# Fitting a minibinder to a DUF4442 domain-containing protein

The surface this binder covers is a mostly helical patch of aromatic and aliphatic side chains, with a few positive charges. It belongs to a DUF4442 domain-containing protein from a Gammaproteobacteria bacterium.

Target sequence: MLPAGATLFSLFLGWYAPYSGTIRARLEALEPGFARVVLRDRRGVRNHLKSIHAIALINLGEIATGLAVLSTLPGNMRGIVLGLNAEYLKKARGKLTASAKFELPAKIDDNTPCQARTDIVDEAGEVVAIIRADWLIGYKKQL

Starting design, a helical minibinder of 80 residues: MSSEEIVVEAMAPFFRNPPSDGEDFERKVNKLYDAVKRILEEHGDELSDEFLRFLRFTLIFLGNVKEDIKEEKEEEEEEQ

Predicted starting complex, target first:
Amino acid sequence: MLPAGATLFSLFLGWYAPYSGTIRARLEALEPGFARVVLRDRRGVRNHLKSIHAIALINLGEIATGLAVLSTLPGNMRGIVLGLNAEYLKKARGKLTASAKFELPAKIDDNTPCQARTDIVDEAGEVVAIIRADWLIGYKKQL
Amino acid sequence: MSSEEIVVEAMAPFFRNPPSDGEDFERKVNKLYDAVKRILEEHGDELSDEFLRFLRFTLIFLGNVKEDIKEEKEEEEEEQ
Repeated sequence: MLPAGATLFSLFLGWYAPYSGTIRARLEALEPGFARVVLRDRRGVRNHLKSIHAIALINLGEIATGLAVLSTLPGNMRGIVLGLNAEYLKKARGKLTASAKFELPAKIDDNTPCQARTDIVDEAGEVVAIIRADWLIGYKKQL
Repeated sequence: MSSEEIVVEAMAPFFRNPPSDGEDFERKVNKLYDAVKRILEEHGDELSDEFLRFLRFTLIFLGNVKEDIKEEKEEEEEEQ
């Protein structure tokens, strides 16, 4: 059973971002600059060949990398995702885990490009996909 | 039930009620922000560090959403 905090935040995320809620990803850990999110293998996320759909993998990676970025941003900063890239290495089956770490760049101005990455792994610990999220972060105006 | 489970059970119905439009979204964001803030202020000593971490992240998230809505309204007024 997930800790109560992770349960509460997973409910909030599904409410705030309903499209991402359709893959039913569950938050397993969240700390400043780190997120771990899991995806269960079920019919709703499979392609016609019974592997987990490539778009579900991108969505899972977007959630994990996005939480890692947003959890480290101070209140006077904002960020926006500009692009998502995926590299698929193995047919994705079973429970998948996306873990992402992110650290703020050393120098940040009004518009600073940065990248967050997750290697999505299966139950055997093998990487099935690499998801990279390109972000633009910066200070909020007139603070 | 633990204090934390009571909070989750009390808040869960809110998350099952999606916003109907932009005005409803803003109202619900404000209501949720106030609720989380009150829990932290009035009951923070009763909650685990892990639960407090999630509440604080939620509060920051909602605060940023409130600021985004405010800035969008200001930009619309300036463009008129």

Every structure here is computed, and every outcome comes from comparing predicted complexes rather than from measurement. Each round makes a substitution in the best design so far, called the reference.

## Round 1: Leu32Val

Leu32, on the binder's second helix, rests against target Phe12. Is Leu32Val predicted to strengthen or weaken the complex?

It weakens the modelled complex, and the starting design remains the reference. The variant cannot be placed reliably, so its contacts are unknown. Valine may be too short to fill the space leucine occupies.

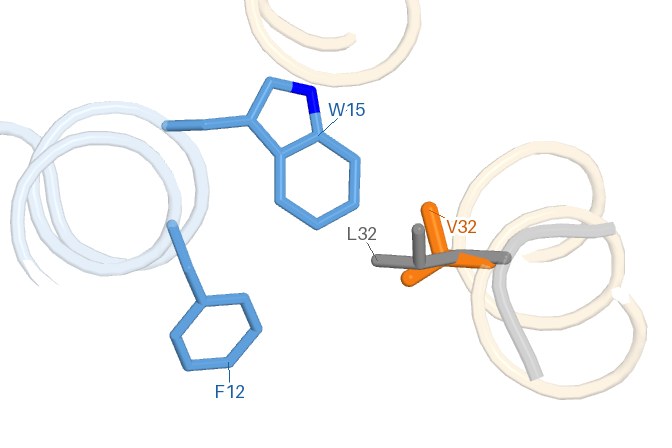
Leu32Val is shown with the old side chain in gray, the new one in orange, and target Phe12 and Trp15 in blue. In every panel, a dashed line is a polar contact in that particular model; a bond that most other predictions lack is treated as absent in the text.

## Round 2: Phe25Trp

Binder Phe25, also on the second helix, touches target Trp15 and Tyr16. Following Phe25Trp, how does the binder compare with the reference?

It is predicted to bind better, and Phe25Trp is carried forward. Binder Trp25 keeps the contact with target Trp15 but not Tyr16. Target Trp15 also gains binder Leu32 as a neighbor, while losing binder Pro19 and a backbone hydrogen bond from Asn17. The broader ring may suit this aromatic patch.

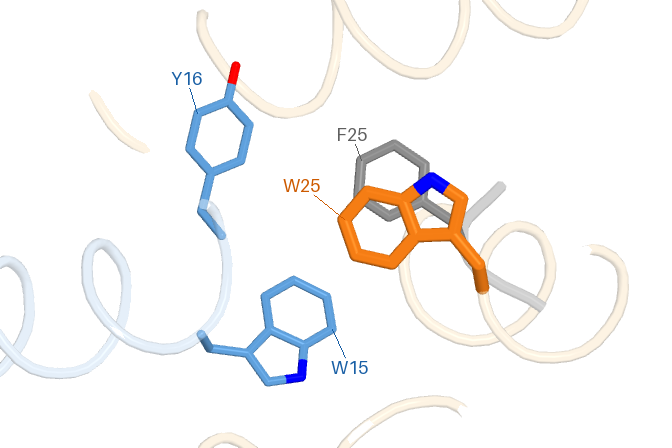
Phe25Trp is shown beside target Trp15 and Tyr16.

## Round 3: Phe14Leu

Phe14, on the binder's first helix, lies against target Trp15. Would Phe14Leu be expected to mature affinity?

No, it erodes predicted affinity and is dropped. No dependable binding arrangement emerges, but leucine may be a poor replacement for a flat ring next to tryptophan.

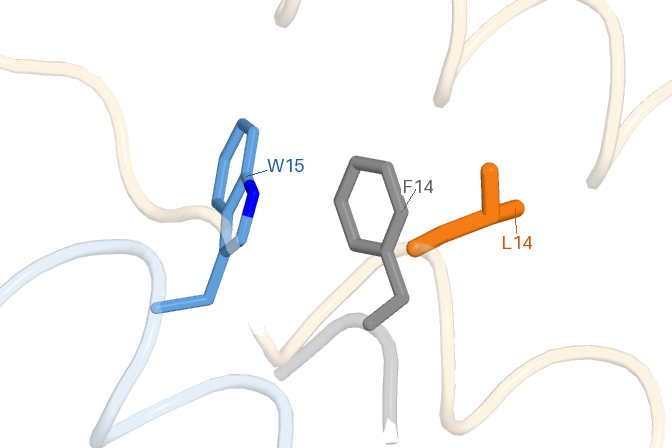
Phe14Leu is shown with target Trp15.

## Round 4: Arg53Phe

Arg53, on the binder's third helix, only grazes target Leu30, Glu31 and Pro32. How does the Arg53Phe variant fare against the reference?

It fares far worse in the prediction, with an uncertain placement, and is discarded. Such light contacts do little to explain the loss, though a positive charge near target Glu31 may matter.

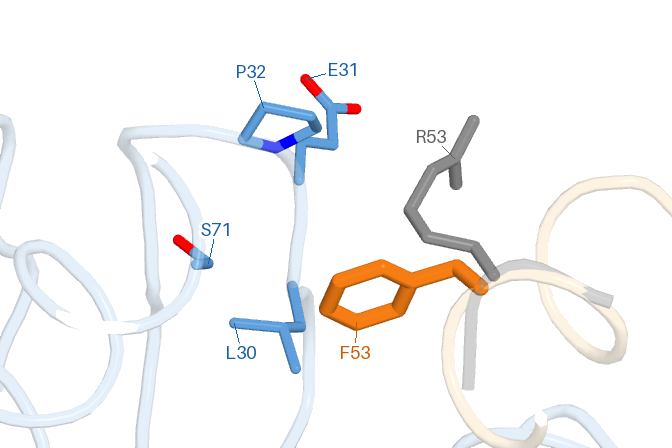
Arg53Phe is overlaid on the earlier design's pose, near target Leu30, Glu31, Pro32 and Ser71.

## Round 5: Phe57Tyr

Binder Phe57, on the third helix, contacts target Phe9, Leu30 and Ser71. Does Phe57Tyr compromise predicted binding?

Yes, severely, and the reference stands. The variant's position is unresolved. Tyrosine adds only a hydroxyl, which may be hard to fit or to bury among these mostly nonpolar neighbors.

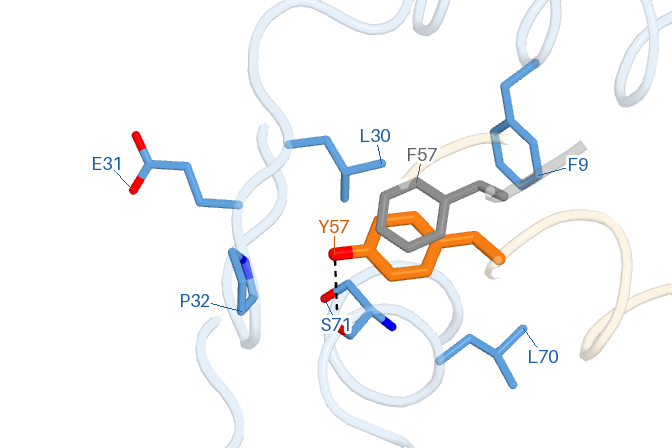
Phe57Tyr is shown among target residues including Phe9, Leu30, Leu70 and Ser71.

## Round 6: Phe15Glu

Phe15, on the binder's first helix, nestles among target Leu11, Phe12 and Trp15. Does Phe15Glu strengthen or weaken the modelled complex?

It weakens it greatly and is not kept. The computed arrangement is too uncertain to interpret, but burying a carboxylate among hydrophobic side chains would probably cost it its water and offer little in return.

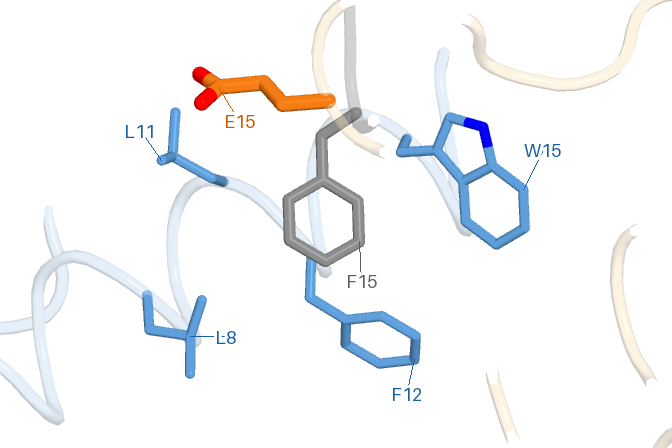
Phe15Glu is overlaid on the earlier design's pose, with target Leu8, Leu11, Phe12 and Trp15.

## Round 7: Phe57Asp

Binder Phe57 sets its ring against target Phe9, Leu30 and Ser71. Would Phe57Asp count as affinity-maturing in the prediction?

No, predicted affinity falls sharply, and phenylalanine stays. The variant has no trustworthy placement. Aspartate removes the ring and adds charge; taken with the tyrosine result, this suggests that the site tolerates polar groups poorly.

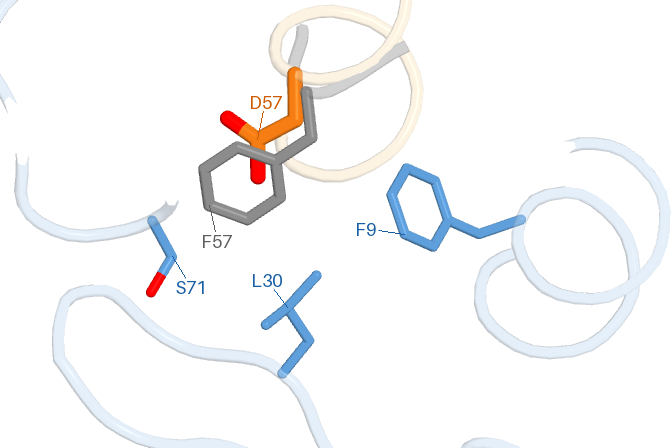
Phe57Asp is overlaid on the earlier design's pose, beside target Phe9, Leu30 and Ser71.

## Round 8: Arg53Leu

Binder Arg53 brushes target Leu30, Glu31 and Pro32. How does the Arg53Leu variant fare compared with the reference?

It is predicted to fare far worse and is set aside, its contacts undetermined. Both aromatic and aliphatic replacements do badly, so arginine's charge or hydrogen bonding may contribute more than its light contacts imply.

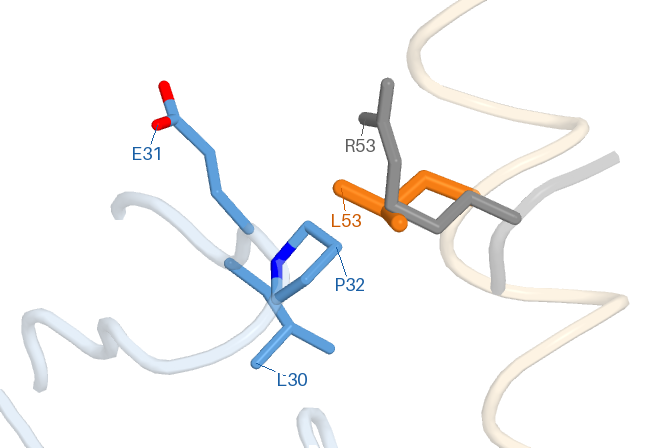
Arg53Leu is shown near target Leu30, Glu31 and Pro32.

## Round 9: Phe61Gln

Phe61, on the binder's third helix, touches target Phe9, Phe12, Tyr16, Leu67 and Leu70. Following Phe61Gln, how does the binder compare with the reference?

It is predicted to bind better, so Phe61Gln joins Phe25Trp. Of those target neighbors, Gln61 keeps only Leu70. Binder Phe54 trades target Gly5 for Leu8 and Phe12, and binder Arg53 meets target Glu31. Binder Lys28 and Glu50 lose touch with target Trp15 and Pro3, respectively. Removing a bulky, rigid ring may let the helix settle more favorably.

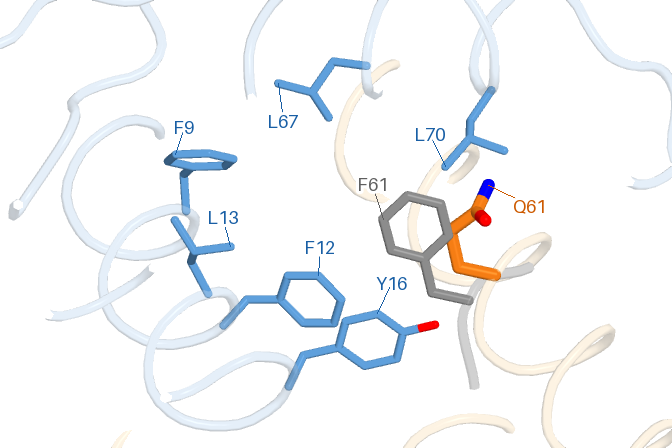
Phe61Gln is shown among target Phe9, Phe12, Leu13, Tyr16, Leu67 and Leu70.

## Round 10: Val29Ile

Val29, on the binder's second helix, just reaches target Trp15. Is Val29Ile expected to strengthen or weaken the complex?

It weakens the predicted complex greatly and is dropped. Ile29 makes fuller contact with target Trp15, but binder Arg53 loses a hydrogen bond to the backbone of target Leu30, and binder Glu67 leaves target Lys140. The extra bulk may nudge the binder out of position.

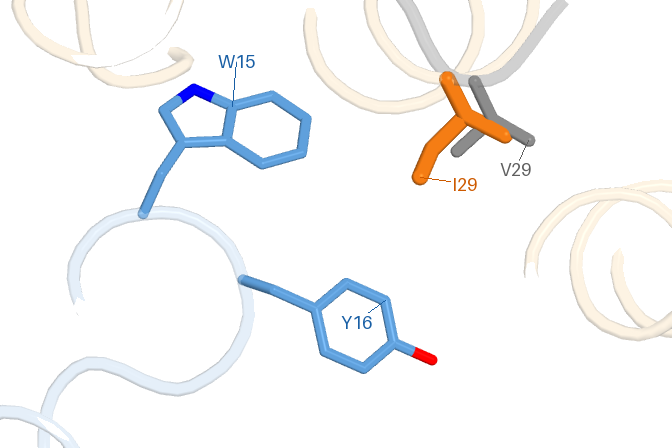
Val29Ile is shown beside target Trp15 and Tyr16.

## Round 11: Phe14Glu

Binder Phe14 leans on target Trp15. Following Phe14Glu, how does the binder compare with the reference?

It is predicted to bind worse, so the reference is unchanged. Glu14 hardly meets target Trp15, although binder Leu62 now contacts that ring. As with leucine, the likely cost is the lost aromatic pairing.

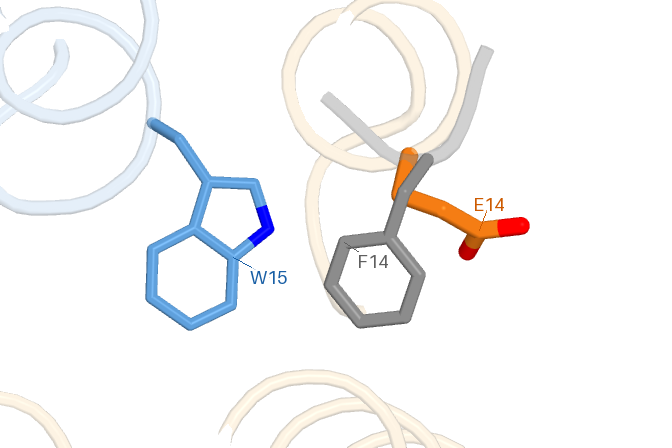
Phe14Glu is shown with target Trp15.

## Round 12: Phe15Ile

In the current reference, binder Phe15 contacts target Leu8, Leu11, Phe12 and Trp15. Would Phe15Ile be expected to mature affinity?

No, it erodes computed affinity and is not kept. Ile15 retains these neighbors except target Leu8. Binder Gln61 also loses target Leu70, and the salt bridge from binder Glu71 to target Arg78 disappears. A smaller hydrophobic side chain seems to do only part of the ring's job.

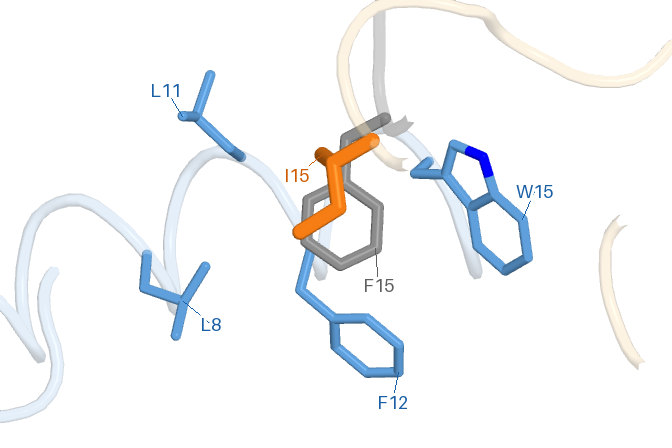
Phe15Ile is shown among target Leu8, Leu11, Phe12 and Trp15.

## Round 13: Gln61Met

Binder Gln61 rests on target Leu70. Does Gln61Met compromise predicted binding?

No, predicted binding is about the same, and glutamine stays. Met61 contacts target Phe9, Phe12 and Tyr16. Binder Lys28 and Leu32 pick up target Trp15 and Phe12, respectively, while binder Phe54 returns to target Gly5 from Leu8 and Phe12. These gains and losses may cancel, with flexibility mattering more than polarity at this position.

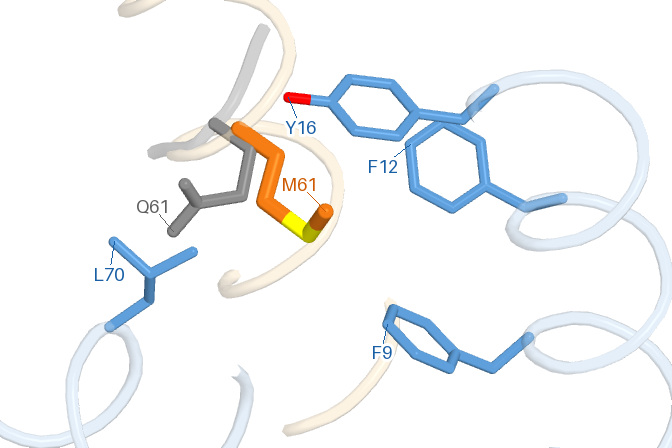
Gln61Met is shown with target Phe9, Phe12, Tyr16 and Leu70.

## Round 14: Phe15His

Binder Phe15 sits among target Leu8, Leu11, Phe12 and Trp15. How does the Phe15His variant fare against the reference?

It fares far worse in the prediction, yields no reliable arrangement, and is discarded. Histidine, like glutamate, costs more than isoleucine does, which suggests that a ring is not enough and the side chain must be nonpolar.

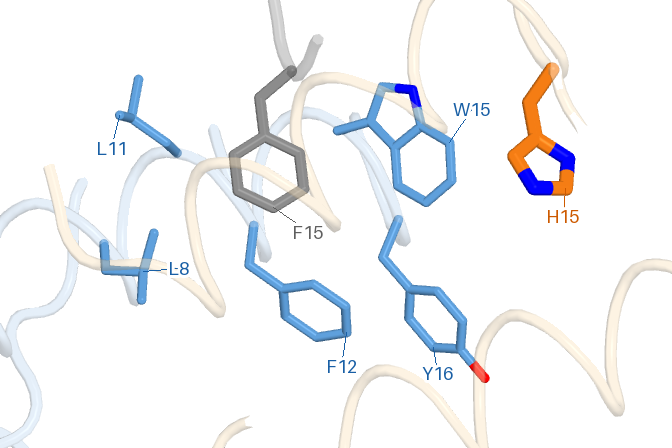
Phe15His is overlaid on the earlier design's pose, with target Leu8, Leu11, Phe12, Trp15 and Tyr16.

## Round 15: Phe51Ser

Phe51, on the binder's third helix, covers target Ala4, Gly5 and Leu8. Does Phe51Ser strengthen or weaken the computed complex?

It weakens it, and the reference holds. Ser51 hydrogen-bonds to the backbone of target Ala4 and Gly5. Binder Glu4 touches target Pro3 and hydrogen-bonds to the Ala4 backbone, and binder Glu5 reaches target Met1. However, binder Arg53 loses its hydrogen bond to target Leu30. The new contacts apparently cannot make up for that bond and the lost hydrophobic cover.

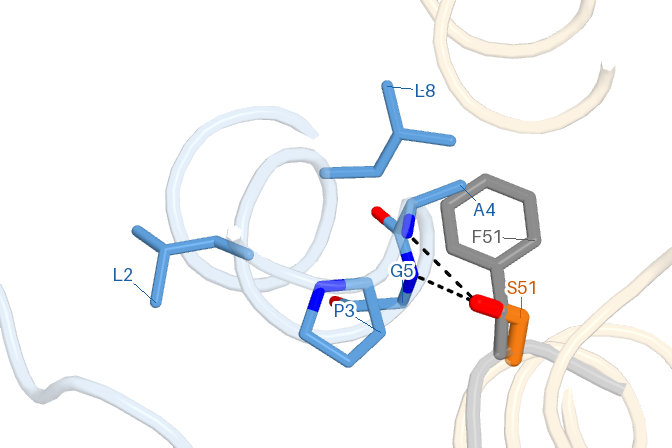
Phe51Ser is shown near target Leu2, Pro3, Ala4, Gly5 and Leu8.

## Round 16: Thr58Val

Thr58, on the binder's third helix, lies against target Phe12. Following Thr58Val, how does the binder compare with the reference?

It is predicted to bind far better and becomes the reference. Val58 still touches target Phe12, while binder Gln61 loses target Leu70, so the contacts alone do not explain the gain. Exchanging a hydroxyl for a methyl at nearly constant size probably makes burial against the ring more favorable.

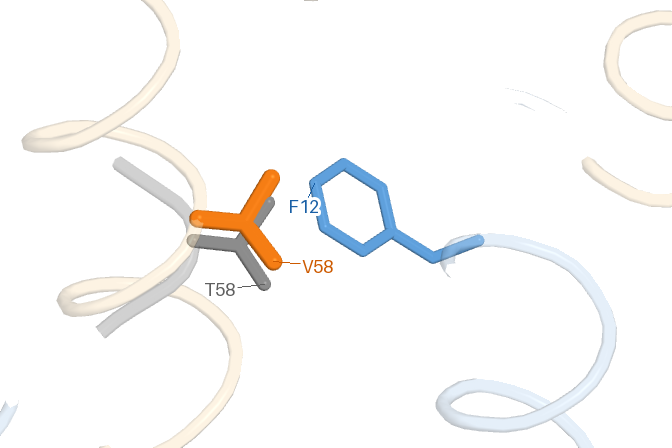
Thr58Val is shown beside target Phe12.

## The design with Phe25Trp/Thr58Val/Phe61Gln

The best design overall carries Phe25Trp/Thr58Val/Phe61Gln. It is predicted to bind far better than the starting design, and its interface is modelled with confidence.

Final sequence: MSSEEIVVEAMAPFFRNPPSDGEDWERKVNKLYDAVKRILEEHGDELSDEFLRFLRFVLIQLGNVKEDIKEEKEEEEEEQ

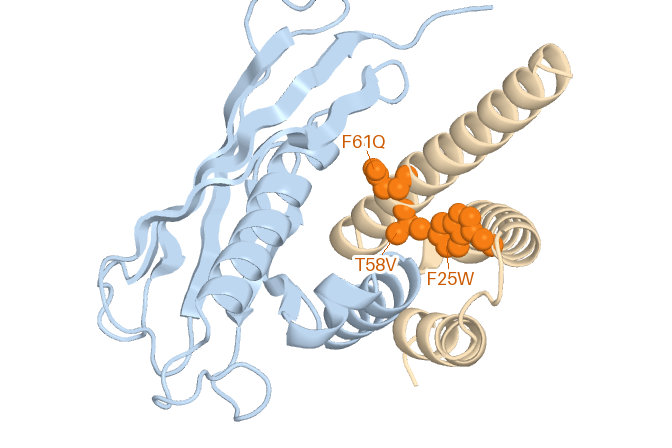
The whole final complex shows the target in pale blue, the binder in pale orange, and the Phe25Trp/Thr58Val/Phe61Gln side chains as orange spheres.

## What this target wants from a binder

The predictions favor an aromatic, largely nonpolar face over target Leu8, Phe12 and Trp15. Among the residues tried, phenylalanine does best at binder positions 14, 15 and 51, tryptophan at 25, and valine at 58. Binder Phe54 adds to this cover, and binder Phe57 ends up against target Leu67, Leu70 and Ser71. Binder Asn64 and Glu67 make a hydrogen bond and a salt bridge with target Lys140, though their contributions are untested.

The predictions also favor arginine at binder position 53 and a flexible glutamine or methionine over phenylalanine at 61. They disfavor polar groups at binder positions 15 and 57, hydrophobic replacements at 53, loss of the ring at 14 or 51, a shorter side chain at 32 and extra bulk at 29. Nonpolar surface appears to help where it fits, and a residue that touches more of the target does not necessarily make a better design.